Interviewer: What is the target, and where does the binder sit?

Designer: It is bacterial ferrous iron transport protein A. An antibody Fv is modelled against a hydrophobic loop and the neighbouring strands. All structures and binding effects here are computational predictions, not measurements.

Interviewer: The target sequence is: MNLDTLPIRASARITSIDWTAIPETEGHRLRSLGFDAGVKVQALHKGILFWRDPIAVRIGRMTVALRRKVAIAINCEQDT

The starting Fv is: VH: EVQLVESGGGLVQPGGSLRLSCAASGFTISLGLMSWVRQAPGKGLEWVSVILVDGQIYYADSVKGRFTISRHNSKNTLYLQMNSLRAEDTAVYYCARFLNDSVVWGQGTTVTVSS VL: DIVMTQSPSFLSASVGDRVTITCRASQGIDSKYFAWYQQKPGKAPKLLIYAASKLYSGVPSRFSGSGSGTEFTLTISSLQPEDFATYYCQQADDDGPGTFGQGTKLEIK

Structure prediction before any mutation:
């Protein structure tokens, strides 16, 4: 599964990131924020009203907003 | 109870400035997408500015360079600094929180730009 | 930008009538990101329907939504006096913040 399909409030471990599907500037930002294989994330909020694109995730102690095209490129395995 | 209360509207001359405030209660403003949405007299709704949960900011082209959105998390308050005001900025300004399939609107504050 | 066009712009109807308001999008949109709002004079908008057809919490069941692609409808099956308002459609299926239709003003005879 990927971060776009992770249910709201669900936690997951990143398994892989397709950096080639992520714009170079956004990819640099994500690396600096600590996105990498093995890192834990939690889905907080998804855009449904007003703007579909922003999805909010927690990584470490930070909250990060991702465009959905970026979230699709981040594969993960949901925690049980 | 989730509430948003706008303030700071008024009458101002073209080229003037105003600062709008939106005080939130019942939730933490950094947990949702916060937006200013305006409605000119007799017209529809138009988004003005957006601040995301991580602080990323977006403006409508009509206000870019003149308006600045900000939030003060410890005061649980959203702001809109409006500079170089024009007649076409005359509107009711709403503060809104968008969170998943939920929206909360304030009551609005009226800005009138007239000589 | 996706332009949302509502019809009619103005509608007059009697209590008990079935009314339908249409919203057309300038390009196809995913119905998951389509919403209807109600706005009464001097008040902020209220969400009625999201995802084209899902009733928001507390919205009376006389309100319903349908449609997909470029055409969406809001239906009030039996008009009540409190339904006097302006109705707006909104899409959120764009690269930027969503846009609203121009509104449909519903007057009760």
């Amino acid at each position: 599964m990927n971060l776009d399909t992770l249910p709201i409030r669900a936690s997951a471990r990143i398994t892989s990131i397709d950096w080639t599907a992520i714009p170079e500037t956004e990819g640099h930002r994500l690396r600096s924020l600590g996105f990498d294989a093995g890192v834990k994330v939690q889905a907080l909020h998804k855009g449904i009203l007003f703007w579909r694109d922003p999805i909010a995730v927690r990584i470490g102690r930070m909250t990060v907003a991702l465009r959905r095209k970026v979230a699709i490129a981040i594969n993960c395995e949901q925690d049980t | 109870e989730v509430q948003l209360v706008e303030s700071g509207g008024g009458l101002v001359q073209p080229g003037g400035s105003l600062r709008l405030s939106c005080a939130a209660s019942g939730f933490t403003i950094s947990l949702g997408l916060m937006s200013w949405v305006r409605q000119a007299p007799g017209k529809g709704l138009e988004w003005v500015s957006v601040i995301l949960v991580d602080g990323q900011i977006y403006y409508a082209d009509s206000v870019k360079g003149r308006f600045t959105i900000s939030r003060h998390n410890s005061k649980n308050t959203l702001y809109l600094q409006m500079n170089s005001l024009r007649a076409e900025d005359t509107a009711v300004y709403y503060c809104a929180r968008f969170l998943n399939d939920s929206v909360v609107w304030g009551q609005g504050t009226t800005v009138t730009v007239s000589s | 930008d996706i332009v949302m066009t509502q019809s009619p712009s103005f509608l007059s109807a009697s209590v008990g009538d079935r009314v339908t308001i249409t919203c057309r999008a300038s390009q196809g949109i995913d119905s998951k990101y389509f919403a209807w709002y109600q706005q009464k004079p001097g008040k902020a908008p209220k969400l009625l329907i999201y995802a084209a057809s899902k009733l928001y919490s507390g919205v009376p069941s006389r309100f319903s939504g349908s449609g997909s692609g470029t055409e969406f409808t809001l239906t009030i099956s039996s008009l009540q006096p409190e339904d006097f308002a302006t109705y707006y459609c909104q899409q959120a299926d764009d690269d930027g913040p969503g846009t609203f239709g121009q509104g449909t003003k519903l007057e009760i005879k």

How do they meet?

Designer: I mark binder residues HC for heavy chain or LC for light chain, numbered sequentially along each; unmarked residues are the target's. Both chains surround the loop's L49, F50 and W51. Alongside, HC D54 forms a salt bridge with R29, and HC N100 hydrogen-bonds to the K46 backbone.

Interviewer: What does LC A92H do?

Designer: It ranks about the same, so the starting design remains the current lead. This CDR-L3 alanine already touches L49, F50 and W51. Histidine keeps those contacts and adds hydrogen bonds to the G47 and I48 backbones, but LC G96 loses its bond to W51. Gains and losses may cancel.

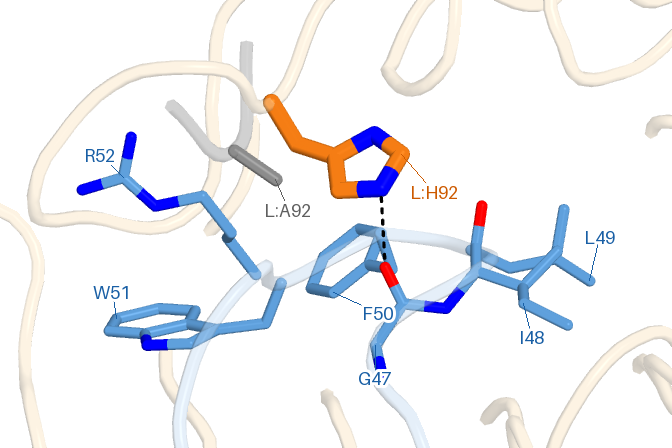
LC A92H is shown with the old side chain gray, the new one orange and target residues G47 through R52 blue. Only one of the repeated predictions is pictured each time, with dashes for its possible hydrogen bonds; the text goes by what most predictions agree on, which may be fewer bonds.

Interviewer: And HC L33F together with LC Y33F?

Designer: That mutant is expected to be a far stronger binder and becomes the current lead. In CDR-H1, leucine touches only F50, whereas phenylalanine also reaches K46, G47 and P54. In CDR-L1, the ring trades I48 and R52 for D53 and R68. The broader HC side chain may fill space better, but this pair alone cannot assign credit.

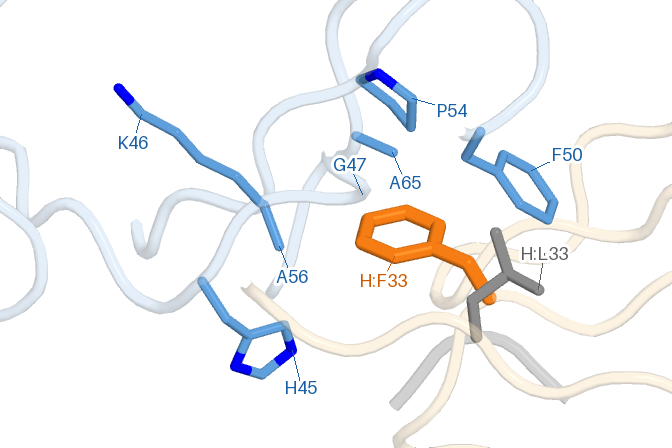
HC L33F is shown among target residues including K46, G47, F50 and P54.

Interviewer: How about HC Y58F?

Designer: The ranking is essentially unchanged, and tyrosine stays. Either ring at this CDR-H2 position rests against W51 and R52, suggesting that the hydroxyl contributes little.

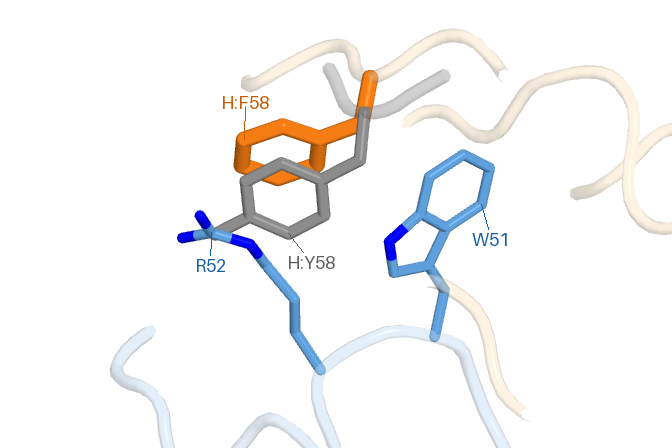
HC Y58F appears beside target W51 and R52.

Interviewer: What happens with HC L52D?

Designer: The modelled interface deteriorates sharply. This CDR-H2 leucine lies against F50, P54 and A65, while aspartate retains only A65, and HC Q56 loses its hydrogen bond there. A short, charged side chain probably pays heavily for leaving water to enter this nonpolar patch.

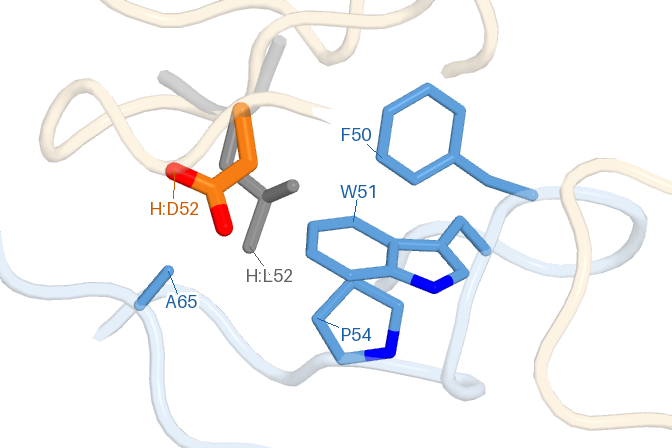
HC L52D is drawn with target F50, W51, P54 and A65.

Interviewer: And HC L52P, at the same position?

Designer: It ranks far worse. No reliable binding arrangement emerges, so I cannot describe new contacts. Proline may distort the backbone as well as sacrifice leucine's reach toward F50, P54 and A65.

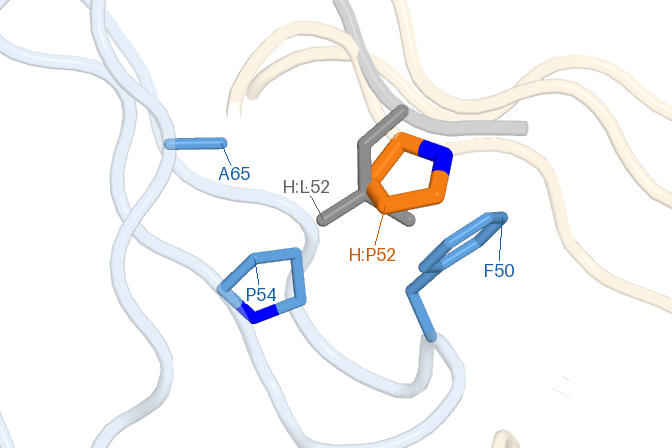
HC L52P is overlaid on the earlier design's pose, near target F50, P54 and A65.

Interviewer: What about HC N100S, in CDR-H3?

Designer: It is expected to hurt. Asparagine touches I8 and H45, and bonds to the K46 backbone through both its side chain and its main chain. Serine touches K46 and keeps the main-chain bond, but seems too short to supply the rest.

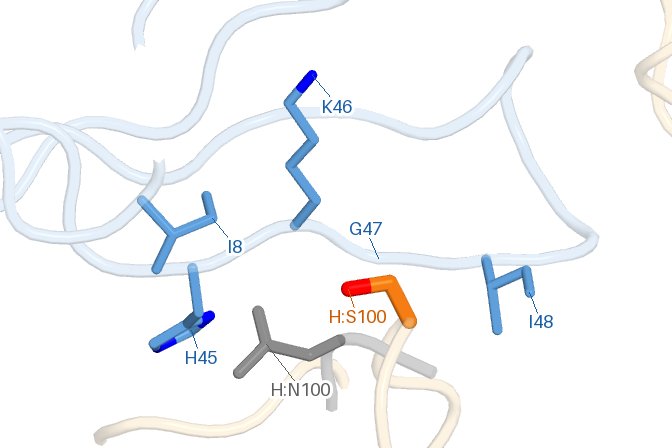
HC N100S is shown with target I8 and H45 through I48.

Interviewer: How does HC D54S fare?

Designer: It is a much poorer predicted binder. The CDR-H2 aspartate pairs with R29, contacts V64 and A65, and hydrogen-bonds to the A65 backbone. The mutant cannot be placed with confidence, but serine lacks the charge to complement arginine, which plausibly removes an anchor.

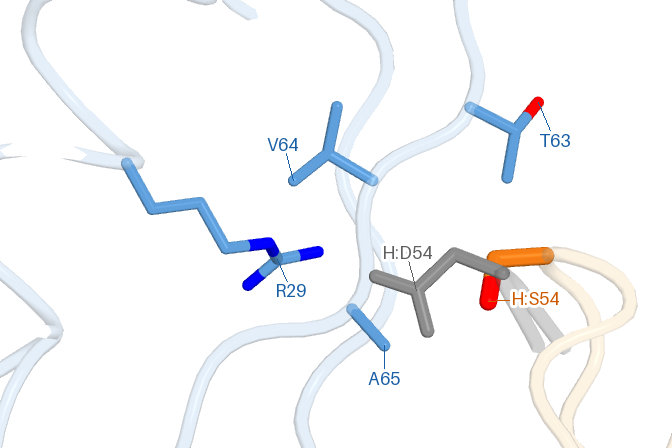
HC D54S appears with target R29, T63, V64 and A65.

Interviewer: What does LC A35D do?

Designer: It ranks far worse. Both side chains at this CDR-L1 position touch L49, so the likely problem is a carboxylate pressed against a hydrophobic leucine. Other contacts rearrange too, with LC A92 gaining F50 and HC L52 losing P54.

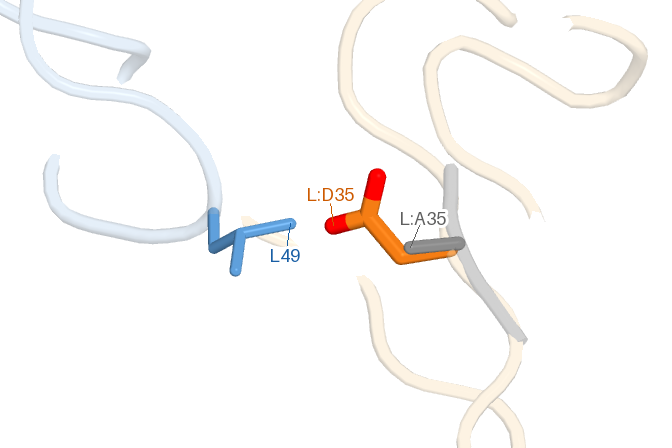
LC A35D is shown by target L49, with the old binder overlaid on the new pose.

Interviewer: And HC Q56N combined with HC F98L?

Designer: Together they are expected to hurt badly. In CDR-H2, the shorter asparagine loses glutamine's hydrogen bond to the A65 backbone. In CDR-H3, leucine keeps F50 but exchanges L49 for I48. HC N100 also loses its side-chain bond to K46. Reduced reach could matter at either position, and the effects cannot be separated.

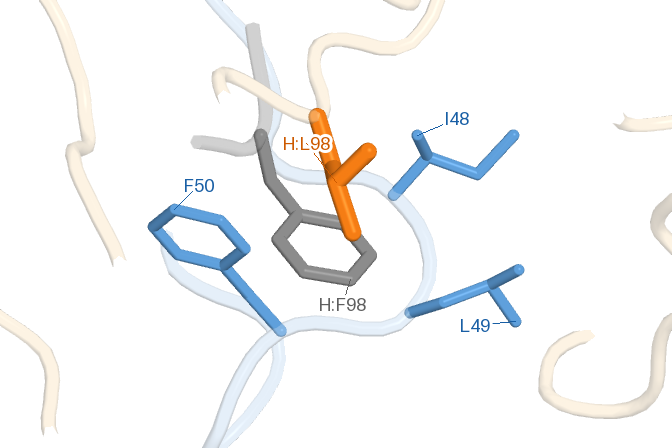
HC F98L is drawn with target I48, L49 and F50.

Interviewer: What about HC S35Q?

Designer: This is a poorer predicted binder. Serine and glutamine both meet F50 from CDR-H1, and LC Y50 even gains contact with L49. The contacts do not explain the decline.

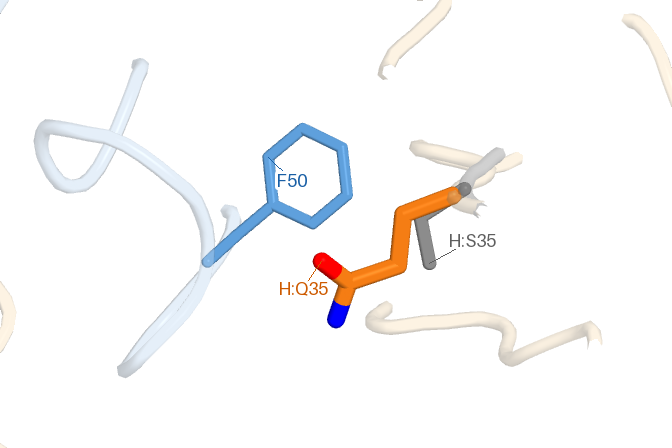
HC S35Q appears next to target F50.

Interviewer: And HC V50E?

Designer: The modelled interface deteriorates. Glutamate still touches F50 and W51 from CDR-H2, but its charge probably suits those rings less than valine's nonpolar surface does. Framework residue HC W47 loses F50, and LC Q90 loses a hydrogen bond to the L49 backbone. The current lead still carries just HC L33F and LC Y33F.

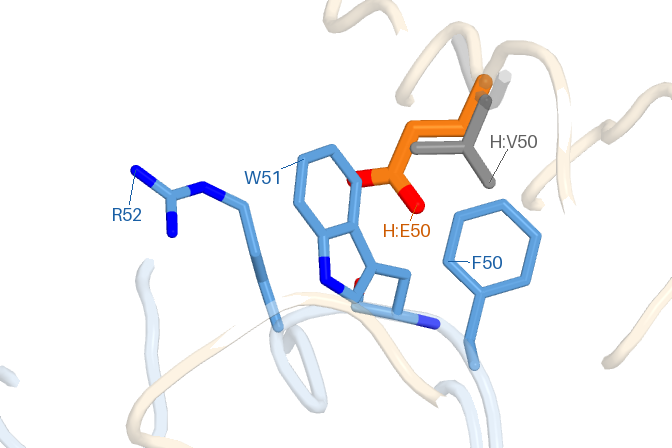
HC V50E is shown with target F50, W51 and R52.

Interviewer: How does HC L99F fare?

Designer: It ranks better and joins the current lead. Both residues contact H45 from CDR-H3, so no new partner explains the gain. A flat aromatic ring may simply fit against histidine more closely than branched leucine does.

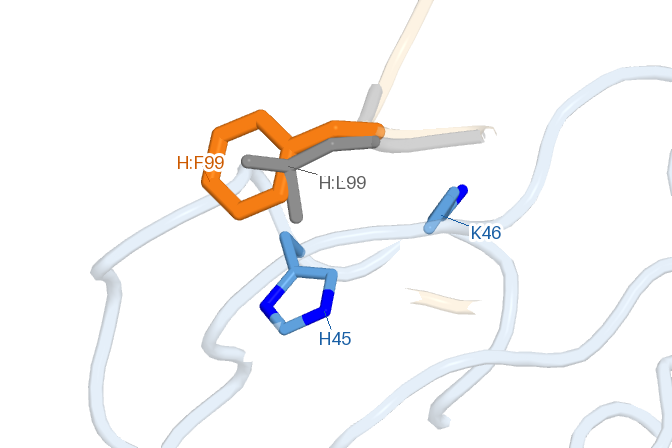
HC L99F is drawn beside target H45 and K46.

Interviewer: What happens with the reversal HC F33L?

Designer: That mutant is expected to be a far weaker binder, so phenylalanine stays. In the current lead the ring spans H45, K46, G47, F50, P54 and A56. Leucine reaches only F50 and W51, the binder shifts, and HC L52 loses F50 and A65. This isolates HC F33 as important, probably because it bridges the loop and adjoining strands.

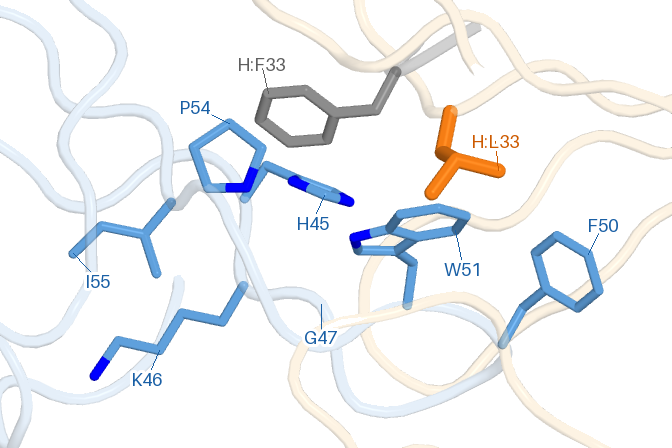
HC F33L appears among target residues including H45, F50, W51 and P54.

Interviewer: And the reversal LC F33Y?

Designer: It is expected to help, and the current lead takes tyrosine back. Both rings contact D53 and R68, and LC D95 loses a salt bridge with K69, so the contacts offer no clear reason. The hydroxyl may suit these charged surroundings. Together, the reversals suggest that the HC mutation drives the earlier pair's gain.

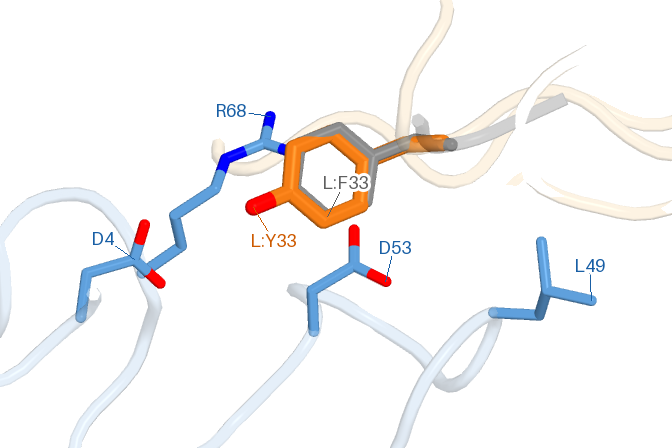
LC F33Y is shown with target D4, L49, D53 and R68.

Interviewer: What about HC N100S with LC A92L?

Designer: The pair ranks far worse and yields no dependable placement. In the current lead, HC N100 engages H45 and K46, while LC A92 touches L49. The serine is unfavorable alone in an earlier design, and leucine's share is unknown. Bulk alone is a doubtful explanation, given the earlier tolerance of LC H92.

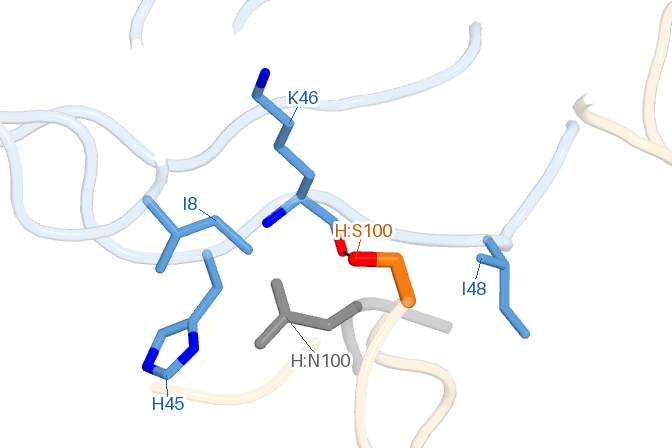
HC N100S is drawn with target I8, H45, K46 and I48.

Interviewer: And LC D93E?

Designer: It is a poorer predicted binder, so aspartate stays. This CDR-L3 residue forms a salt bridge with R68, whereas glutamate loses it and only grazes R52. With the charge unchanged, the extra length presumably misplaces the carboxylate.

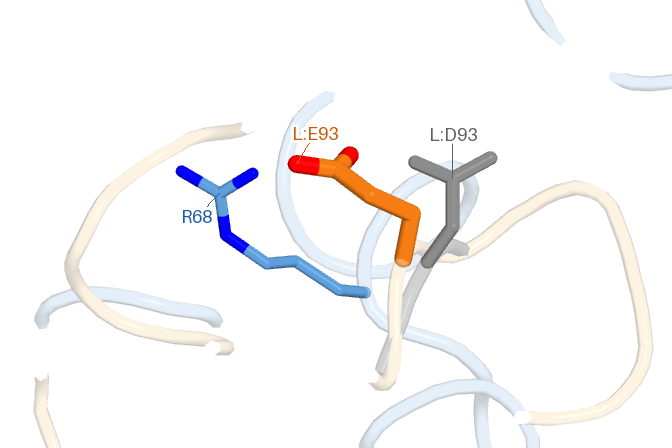
LC D93E appears with target R68.

Interviewer: Which design comes out best overall?

Designer: The one carrying HC L33F and HC L99F, with its LC back to the starting sequence. It ranks far better than the start, and its interface is confidently predicted. Its sequence is: VH: EVQLVESGGGLVQPGGSLRLSCAASGFTISLGFMSWVRQAPGKGLEWVSVILVDGQIYYADSVKGRFTISRHNSKNTLYLQMNSLRAEDTAVYYCARFFNDSVVWGQGTTVTVSS VL: DIVMTQSPSFLSASVGDRVTITCRASQGIDSKYFAWYQQKPGKAPKLLIYAASKLYSGVPSRFSGSGSGTEFTLTISSLQPEDFATYYCQQADDDGPGTFGQGTKLEIK

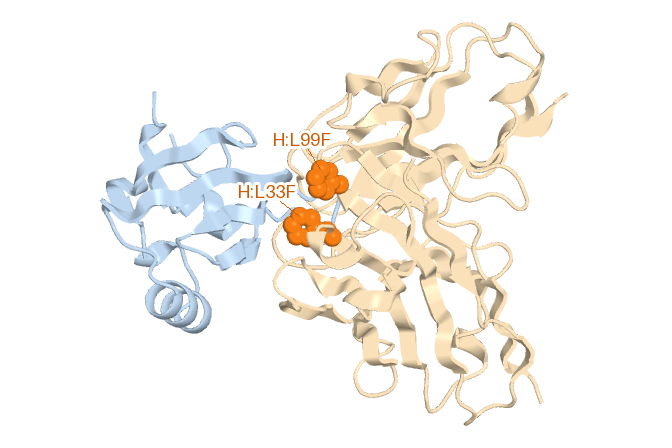
The whole final complex shows the target in pale blue and the binder in pale orange, with HC F33 and HC F99 as orange spheres.

Interviewer: So what does this target want from a binder?

Designer: The predictions favor a largely nonpolar cradle for L49, F50 and W51. That means a broad aromatic at HC F33, another at HC F99 against H45, and aliphatic side chains at HC V50 and HC L52. HC F98 belongs to that cradle, though its contribution is not isolated, and either tyrosine or phenylalanine serves at HC position 58.

Around it, they favor polar groups of a particular reach: HC D54 for R29, HC N100 for the K46 backbone and LC D93 for R68, with tyrosine at LC position 33. They also favor keeping HC S35 small and LC A35 uncharged. The things to avoid are acids against the hydrophobic loop, proline at HC position 52, and shortening or lengthening those polar anchors.